Side-chain replacements in a nanobody designed against a bacterial Hsp20 protein

The target was an Hsp20/alpha crystallin family protein from Bacillaceae, one of the small heat shock proteins. Its site consisted of beta strands and an adjoining acidic loop, with exposed tyrosine and isoleucine side chains lying among charged residues.

Target sequence: MDSWSKMMDWKQMADKYINQSFFPNQQEYPKSSGPQVNIYESDNELLCMVSLPGLNHIDDVELYVYKSSIKLIGNTSLHTHGMSIKQDEIFQGRFEREVPLPYSVREDPIDAYYQKGVLYIRLYRLLTDDRPRKKVDIKYHAD

Starting nanobody sequence: DVQLQASGGGSVQAGGSLRLSCVASQNIFTFVSMGWYRQVPGSQRERVALILDDDLIYAGSVEGRFTISRDNAKNSIYLQMNNLKPEDSAVYYCRAFLERFYWGQGTQVTVSS

Computed backbone of the complex, before any changes:
Amino acid sequence: MDSWSKMMDWKQMADKYINQSFFPNQQEYPKSSGPQVNIYESDNELLCMVSLPGLNHIDDVELYVYKSSIKLIGNTSLHTHGMSIKQDEIFQGRFEREVPLPYSVREDPIDAYYQKGVLYIRLYRLLTDDRPRKKVDIKYHAD
Amino acid sequence: DVQLQASGGGSVQAGGSLRLSCVASQNIFTFVSMGWYRQVPGSQRERVALILDDDLIYAGSVEGRFTISRDNAKNSIYLQMNNLKPEDSAVYYCRAFLERFYWGQGTQVTVSS
């Protein structure tokens, strides 16, 4: 039971109180916790596409590849000199996002490049030989 | 703004050791990432070693020879560099990520054969 259940039933309240006061929506939580990511799969290959418009320098993003996830940290900015923002839907600013992968991937090769506002990441499935090669001694436990 | 002060560079013979230090102007326990990069003139900066969410990550070329460590009480990270090779000669930079990436000034490491 979390803090939501202690104070009120958020699920029931969200359906009745649609003015976005009690249920997380666009106004109470960030619409995006970071850049949007698509993952495509073909055979044993993954292609991740990360929307990062306004990356001023490649050093403003860092990619980490774990066994079954990727992590992106960085900062992007869409500079507008002397203009006021009137609508703000394109992600920008600080991000720290870990994205699960559909399966485990190899440490190499990993290809990553940035082009026209998109970071492309190519990963390859980790295929393991799961046939046992060890003799396993079977122990008898009398108790 | 976060300020990073790197020190400890110098000249050593191949096979020698050096220890780099980087002191931050604020508590480092809030940093998502903090670590070391190096650059040889005319090349891109390359990641050497970093601490990311308590994971230690090393470049393959330094694994087993370099050790990154953290002292939260001193707002510092260190890079212990053992069995140095001429290929390790570079300007070493400290970098941290909080709301954006911050860089320290470089410290030169020169390894003579």
């Amino acid at each position: 039971m979390d803090s939501w259940s202690k104070m009120m039933d958020w699920k029931q309240m969200a359906d009745k109180y649609i003015n976005q006061s009690f249920f997380p929506n666009q106004q109470e939580y960030p619409k995006s916790s970071g850049p949007q990511v698509n993952i495509y799969e073909s055979d044993n290959e993954l292609l991740c596409m990360v929307s990062l418009p306004g990356l001023n320098h490649i050093d403003d993003v860092e990619l980490y590849v774990y066994k079954s996830s990727i992590k992106l940290i960085g900062n992007t900015s869409l500079h507008t000199h002397g203009m006021s923002i009137k609508q703000d839907e394109i992600f920008q600013g600080r991000f720290e996002r870990e994205v699960p992968l559909p399966y485990s991937v190899r440490e190499d090769p990993i290809d990553a490049y940035y082009q026209k506002g998109v970071l492309y990441i190519r990963l390859y499935r980790l295929l393991t030989d799961d046939r046992p090669r060890k003799k396993v001694d079977i122990k008898y436990h009398a108790d | 703004d976060v300020q990073l002060q790197a020190s400890g560079g110098g000249s050593v013979q191949a096979g020698g050791s050096l220890r780099l230090s980087c002191v931050a102007s604020q508590n480092i326990f809030t940093f998502v990432s903090m670590g070391w990069y190096r650059q040889v003139p005319g090349s891109q900066r390359e990641r050497v070693a970093l601490i990311l969410d308590d994971d230690l990550i090393y470049a393959g070329s330094v694994e087993g020879r370099f050790t990154i460590s953290r002292d939260n009480a001193k707002n510092s990270i260190y890079l212990q560099m053992n069995n140095l090779k001429p290929e390790d000669s570079a300007v070493y930079y400290c970098r941290a990520f909080l709301e954006r990436f911050y860089w320290g000034q470089g410290t030169q490491v020169t390894v003579s054969s």

Residues were numbered sequentially along each chain, without an antibody numbering scheme. Every structure and every effect on binding was a computational judgement of the interface, and none was measured. Each variant was made from the best design so far, called the incumbent.

1. The first replacement was leucine 98 to alanine in the binder's CDR3, where the leucine had made a backbone hydrogen bond to target Arg94. Compared with the incumbent, it was predicted to preserve affinity. Alanine kept the same bond, which suggested that the leucine side chain contributed little. The starting design remained the incumbent.

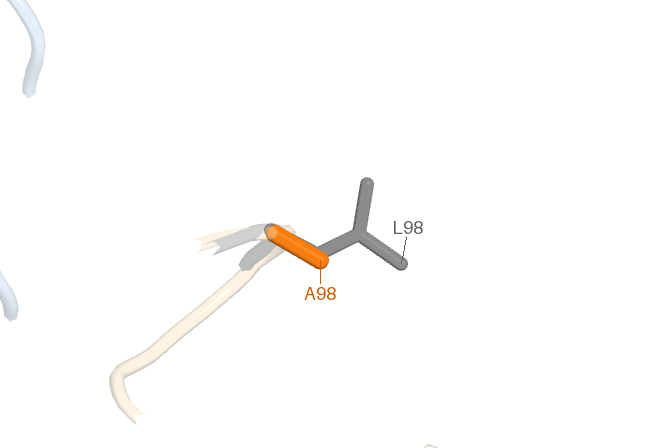
Leucine 98 to alanine, with the old side chain in gray and the new in orange; target residues, otherwise blue, were too distant to be drawn. Throughout, dashed lines are the polar contacts of just the one model drawn; the discussion ignores those that don't recur across predictions.

2. In CDR1, valine 32 to alanine was combined with serine 33 to tyrosine. The valine had rested against target Ile73 and Glu96, while the serine had only grazed Tyr64 and Ile73. The pair seemed to diminish predicted affinity greatly and was discarded. No reliable bound structure emerged, so lost packing at position 32 could not be distinguished from crowding at 33.

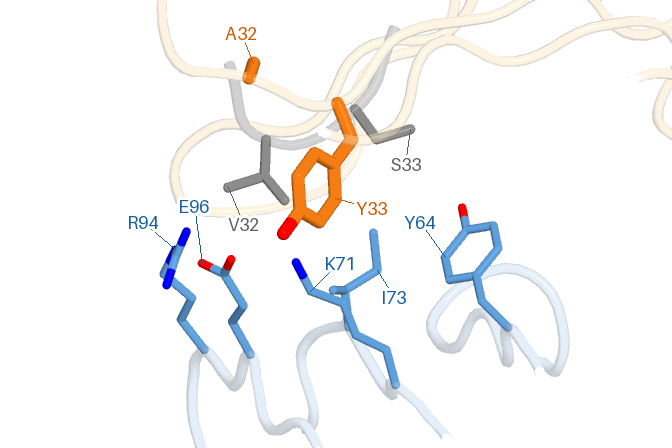
Valine 32 to alanine and serine 33 to tyrosine, overlaid on the incumbent's pose near target Tyr64, Ile73 and Glu96.

3. This variant carried serine 33 to threonine, phenylalanine 97 to threonine and leucine 98 to serine. Ser33 had touched the target lightly and Leu98 through a backbone bond, whereas Phe97 in CDR3 had covered target Ile73, Gly74 and Arg94. As modelled, the variant engaged the target far less strongly than the incumbent did. Its placement was uncertain, and removal of the aromatic ring was a plausible but unisolated cause.

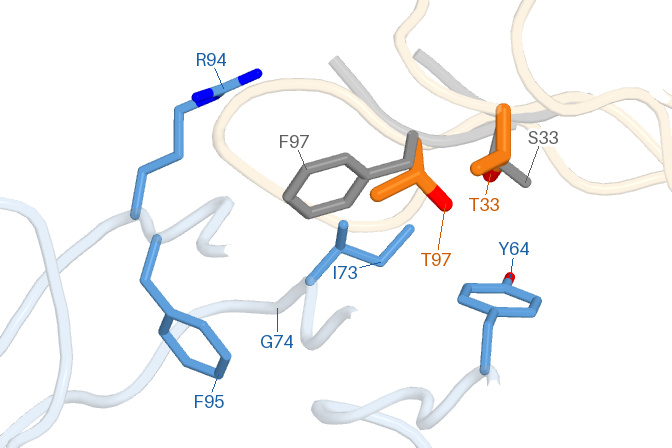
Serine 33 to threonine and phenylalanine 97 to threonine, overlaid on the incumbent's pose near target Tyr64, Ile73, Gly74 and Arg94.

4. Serine 33 to tyrosine was paired with leucine 52 to phenylalanine in CDR2. Both original residues had met target Tyr64, the leucine more closely. Relative to the incumbent, the pair was predicted to reduce affinity. The new contacts could not be established, although two added rings may have competed for space around the same target tyrosine.

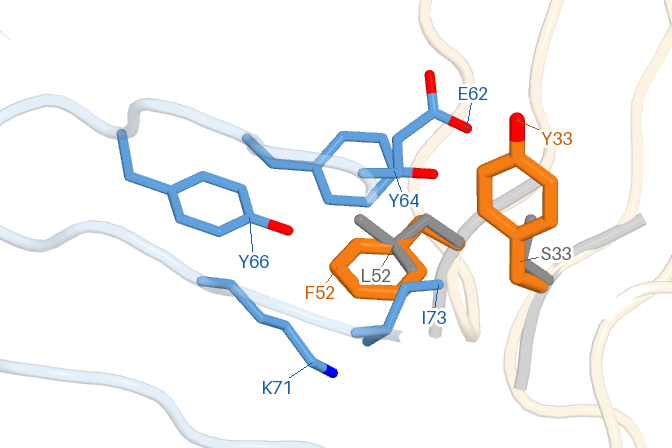
Serine 33 to tyrosine and leucine 52 to phenylalanine, overlaid on the incumbent's pose near target Tyr64, Tyr66 and Ile73.

5. Leucine 52 to tyrosine, made alone, altered the same CDR2 contact with target Tyr64. It appeared to lower computed affinity sharply and was not retained. The variant had no dependable binding geometry. The larger side chain may have been hard to accommodate among the binder residues then surrounding it.

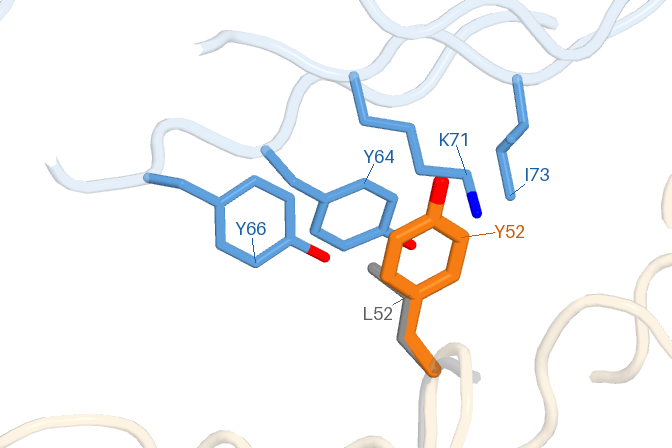
Leucine 52 to tyrosine, overlaid on the incumbent's pose near target Tyr64, Tyr66, Lys71 and Ile73.

6. Phenylalanine 101 to asparagine changed a CDR3 residue that had lain across target Asp60, Val61, Glu62, Ile73 and Gly74. The modelled variant bound far less strongly than the incumbent did and could not be placed with confidence. A small polar amide probably could not substitute for a broad nonpolar ring spanning neighbouring strands.

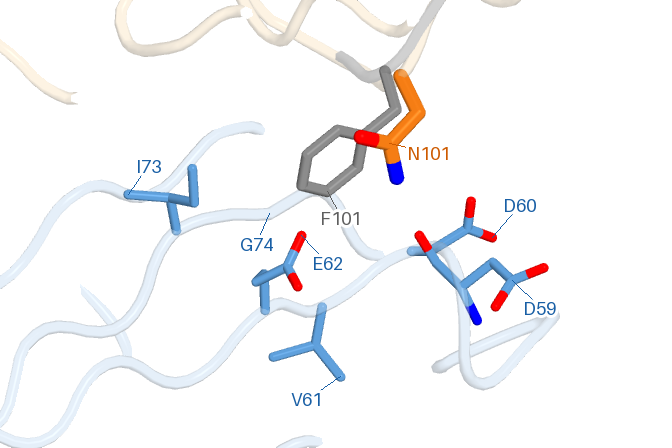
Phenylalanine 101 to asparagine, overlaid on the incumbent's pose near target Asp60, Val61, Glu62, Ile73 and Gly74.

7. Aspartate 53 to glycine concerned a CDR2 residue that had formed a salt bridge with target Lys71 while lying near the like charge of Glu96. Affinity was predicted to fall below the incumbent's. No trustworthy contacts were obtained, but glycine could pair with neither target charge and may also have loosened the loop.

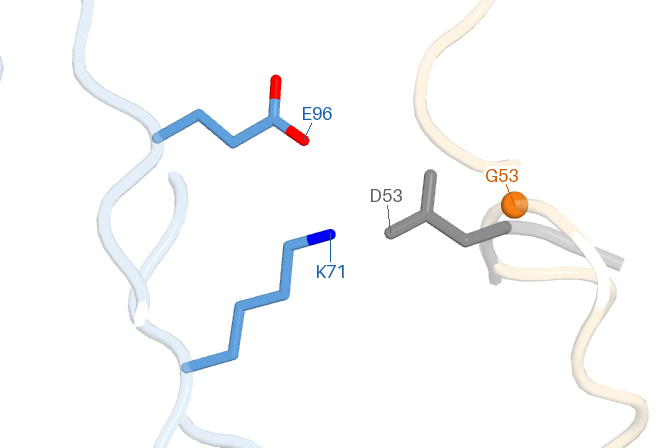
Aspartate 53 to glycine, with target Lys71 and Glu96.

8. Phenylalanine 97 to serine changed only the binder residue lying over target Ile73, Gly74 and Arg94. It seemed to diminish predicted affinity severely, and the incumbent stood. Although the complex was poorly defined, this single replacement implicated the phenylalanine directly, probably because serine was too small to cover the surface left open by the target glycine.

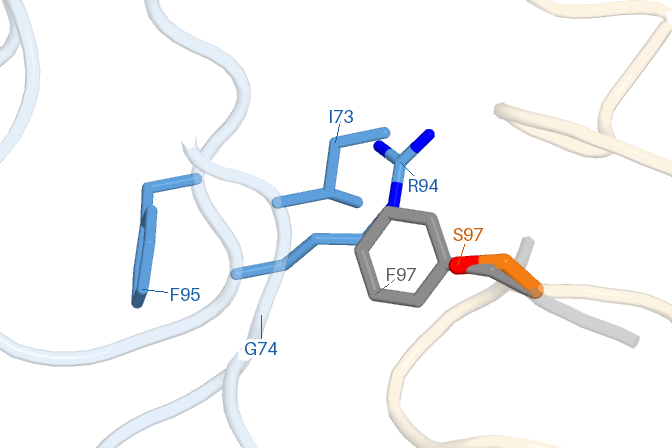
Phenylalanine 97 to serine, with target Ile73, Gly74, Arg94 and Phe95.

9. Aspartate 55 to leucine, arginine 95 to histidine and phenylalanine 101 to histidine were made together. Binder Asp55 had brushed target Tyr66, binder Arg95 had formed a salt bridge with target Glu62, and Phe101 had spanned the strands. In the prediction, this variant engaged the target much more weakly than the incumbent did, with no settled orientation. Histidine, being polar and mostly uncharged, may have replaced neither the charge nor the nonpolar ring adequately, but the effects were inseparable.

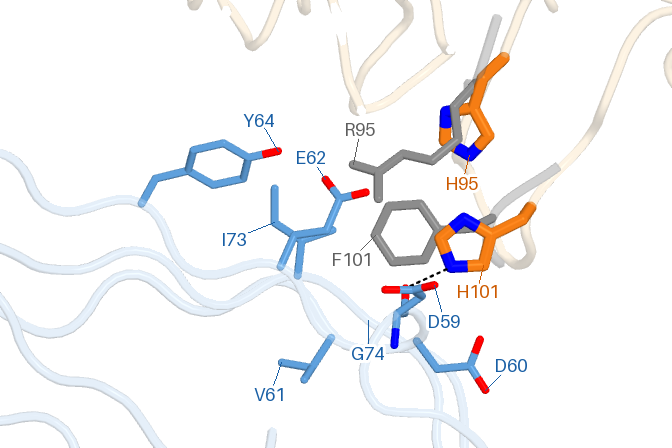
Arginine 95 to histidine and phenylalanine 101 to histidine, with target Asp59, Asp60, Glu62 and Ile73.

10. Leucine 50 to isoleucine accompanied arginine 95 to histidine and phenylalanine 101 to tyrosine. Leu50 in CDR2 had leaned on target Tyr64, and the other two had both contacted target Glu62. Compared with the incumbent, the combination was predicted to reduce affinity greatly. Its interface was unresolved, leaving altered branching, a lost charge and an added hydroxyl as possible causes.

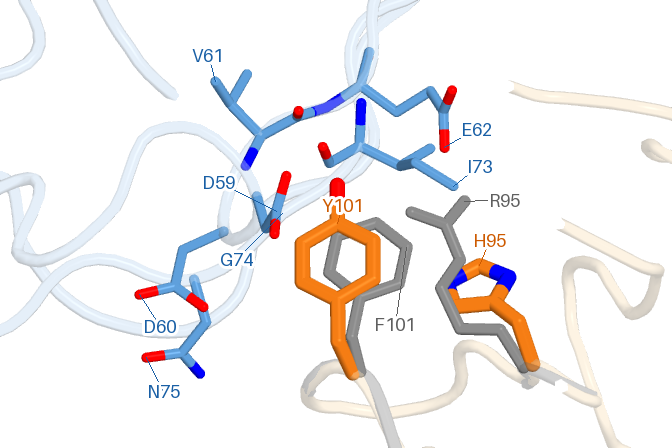
Arginine 95 to histidine and phenylalanine 101 to tyrosine, overlaid on the incumbent's pose near target Asp60, Glu62, Ile73 and Asn75.

11. Isoleucine 57 to tyrosine, leucine 98 to aspartate and phenylalanine 101 to leucine changed residues that had met target Tyr64, Arg94 and the patch around Val61, respectively. The set appeared to weaken computed affinity greatly and was dropped. No credible arrangement was found, so the loss could not be apportioned among added bulk, a new negative charge and the missing ring.

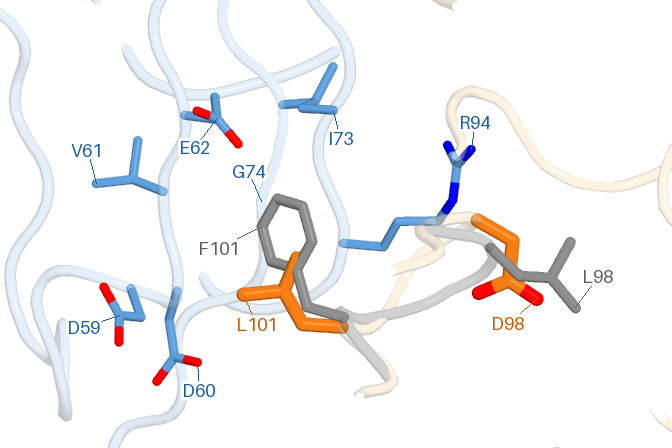
Leucine 98 to aspartate and phenylalanine 101 to leucine, overlaid on the incumbent's pose near target Val61, Glu62, Ile73 and Arg94.

12. Valine 32 to leucine was joined by phenylalanine 97 to glutamine, at two positions that had shared target Ile73. The variant was modelled as engaging the target far less strongly than the incumbent did. Its contacts were indeterminate. The result agreed with a need for the ring at 97, though the longer side chain at 32 may have contributed.

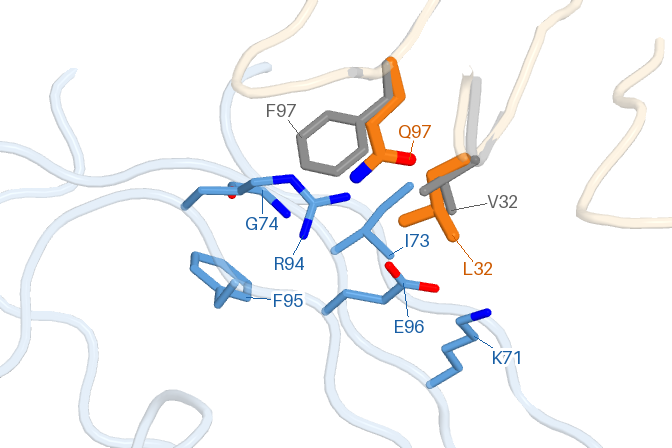
Valine 32 to leucine and phenylalanine 97 to glutamine, overlaid on the incumbent's pose near target Ile73, Gly74, Arg94 and Glu96.

13. Phenylalanine 97 to methionine placed a different nonpolar side chain where the ring had met target Ile73, Gly74 and Arg94. It was predicted to leave affinity far below the incumbent's and gave no convincing complex. Hydrophobicity alone thus seemed insufficient, and the flat, rigid shape of phenylalanine probably mattered.

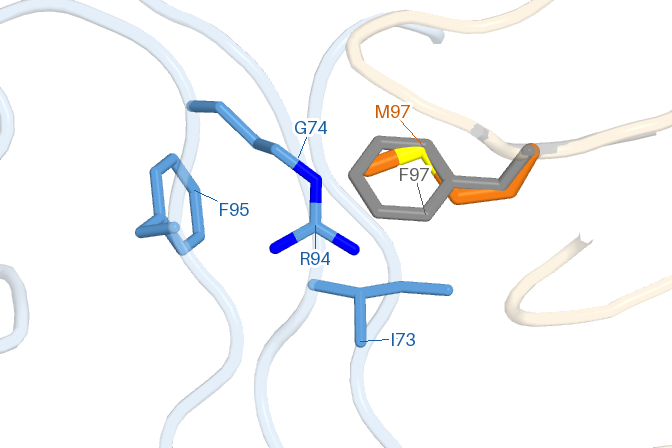
Phenylalanine 97 to methionine, overlaid on the incumbent's pose near target Ile73, Gly74, Arg94 and Phe95.

14. Leucine 50 to methionine altered a CDR2 residue that had rested against target Tyr64. It seemed to enhance predicted affinity, and the variant became the incumbent. Methionine itself only skimmed target Glu62 and Tyr64, but the partners of Glu62 changed: binder Ser33 gained a hydrogen bond to it, Arg95 packed against it, and framework Arg47 lost its salt bridge. The benefit may have come from this rearrangement, since the methionine's own contacts did not explain it.

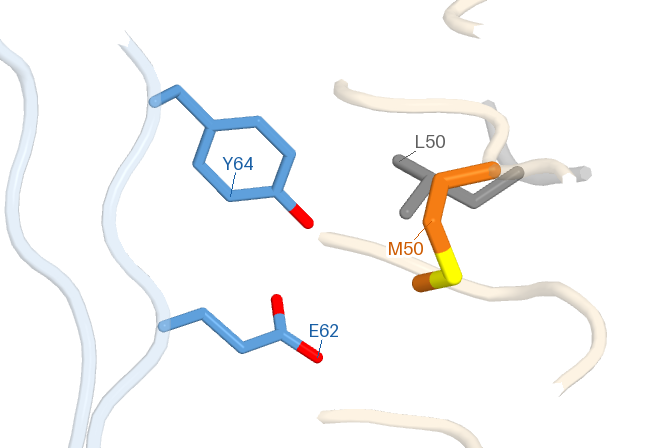
Leucine 50 to methionine, with target Glu62 and Tyr64.

15. Phenylalanine 29 to serine was combined with aspartate 53 to arginine. Phe29 in CDR1 had made no persistent contact, while Asp53 had paired with target Lys71 close to Glu96. As modelled, the variant engaged the target more strongly than the incumbent did, and both replacements were carried forward. Ser29 also lacked a steady contact, whereas Arg53 formed a salt bridge with target Glu96, albeit near the positive Lys71 and Arg94. Binder Met50 and Leu52 gained packing against target Tyr64 and Lys71, respectively, and Asp55 gained a hydrogen bond to target Tyr66. The Ser33 bond was lost, as was a contact between binder Trp103 and target Asp59. The new charge pairing was a likely contributor, although it was not tested alone.

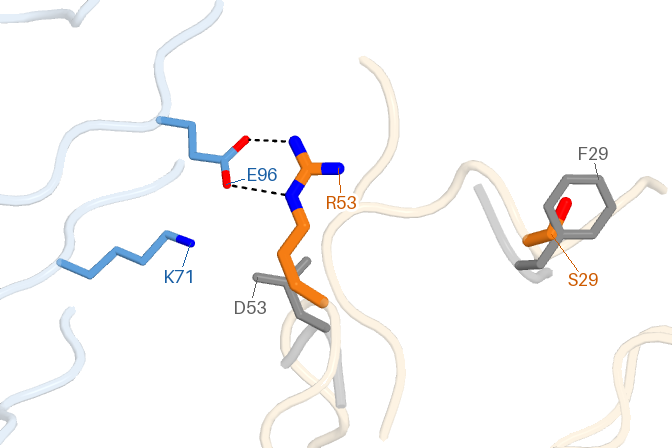
Phenylalanine 29 to serine and aspartate 53 to arginine, with target Lys71 and Glu96.

16. Phenylalanine 101 to leucine was now made alone, where the ring had covered target Asp60 to Glu62, Ile73 and Gly74. Compared with the incumbent, it was predicted to reduce affinity steeply. The binding mode was unclear, but as both leucine and asparagine had fared poorly, this patch probably required the breadth of the ring.

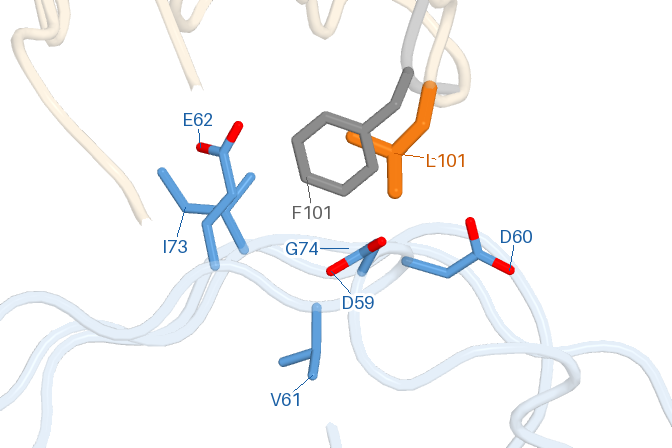
Phenylalanine 101 to leucine, with target Asp60, Val61, Glu62, Ile73 and Gly74.

17. Methionine 50 to leucine, a reversion at the contact with target Tyr64, was paired with phenylalanine 97 to threonine over target Ile73, Gly74 and Arg94. The pair seemed to diminish computed affinity greatly and was not kept. No contacts could be assigned reliably. The reversion undid an earlier gain, and the single replacements at 97 suggested that losing the ring was also costly.

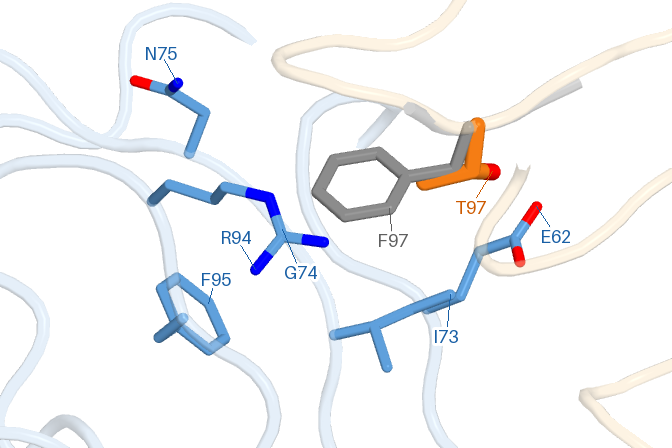
Phenylalanine 97 to threonine, overlaid on the incumbent's pose near target Ile73, Gly74 and Arg94.

18. Threonine 30 to asparagine, leucine 52 to tyrosine and arginine 95 to lysine were introduced together. Thr30 had made no lasting contact, Leu52 had lain against target Tyr64 and Lys71, and Arg95 had bonded to target Glu62 and the Asp59 backbone. The modelled variant engaged the target more strongly than the incumbent did and replaced it. Asn30 found no steady partner, and Lys95 kept both the salt bridge and the hydrogen bond. Tyr52 retained the leucine's contacts, reached target Ile73 and hydrogen bonded to Glu96. Binder Ser33 regained its bond to target Glu62, while framework Arg45 formed a salt bridge with target Asp59 and Trp103 again lay against it. Met50 lost its packing, and Arg53 was relieved of its like-charged neighbours. Because tyrosine 52 had fared very poorly in the starting design, its fit here probably depended on other replacements, and none of the three could be credited alone.

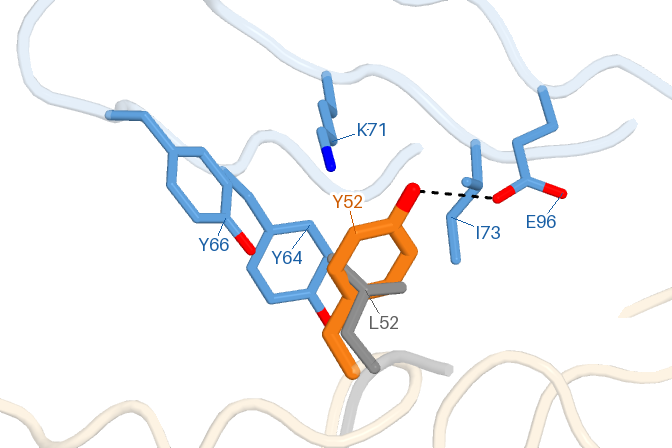
Leucine 52 to tyrosine, with target Tyr64, Tyr66, Lys71, Ile73 and Glu96.

This last variant was the best overall, with a confidently modelled interface and predicted binding far stronger than at the start. It differed from the starting design by Ser29, Asn30, Met50, Tyr52, Arg53 and Lys95.

Final nanobody sequence: DVQLQASGGGSVQAGGSLRLSCVASQNISNFVSMGWYRQVPGSQRERVAMIYRDDLIYAGSVEGRFTISRDNAKNSIYLQMNNLKPEDSAVYYCKAFLERFYWGQGTQVTVSS

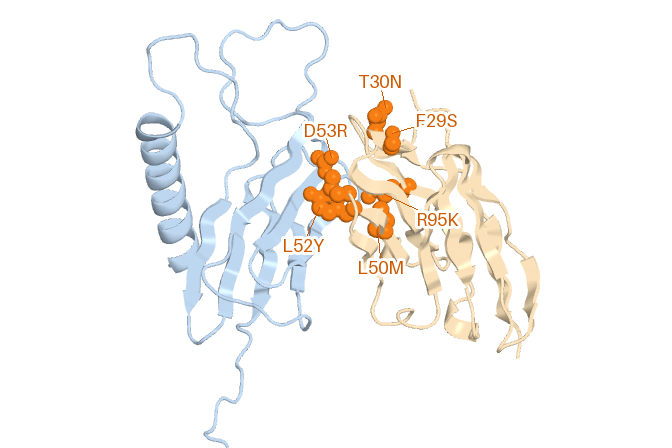
The whole final complex, with the target in pale blue, the binder in pale orange and the side chains that differed from the start as orange spheres.

The predictions favored, above all, phenylalanine at binder positions 97 and 101, covering the strand surface around target Ile73 and Gly74. Between them, binder residues 98 and 99 made backbone hydrogen bonds to target Arg94 and Asn75, and position 98 tolerated alanine. The target's acidic residues were best met by positive side chains, with lysine or arginine at binder position 95 for Glu62, arginine at 53 for Glu96 and arginine at 45 for Asp59. Binder Ser33 and Tyr37 added hydrogen bonds to target Glu62. Around target Tyr64, the favored design kept Arg47 and Ile57, with a flexible methionine at 50 and, only alongside the other replacements, tyrosine at 52. The predictions argued against smaller or nonaromatic residues at 97 and 101 and against glycine at 53, and less certainly against tyrosine at 33 and histidine at 95, which appeared only in combinations.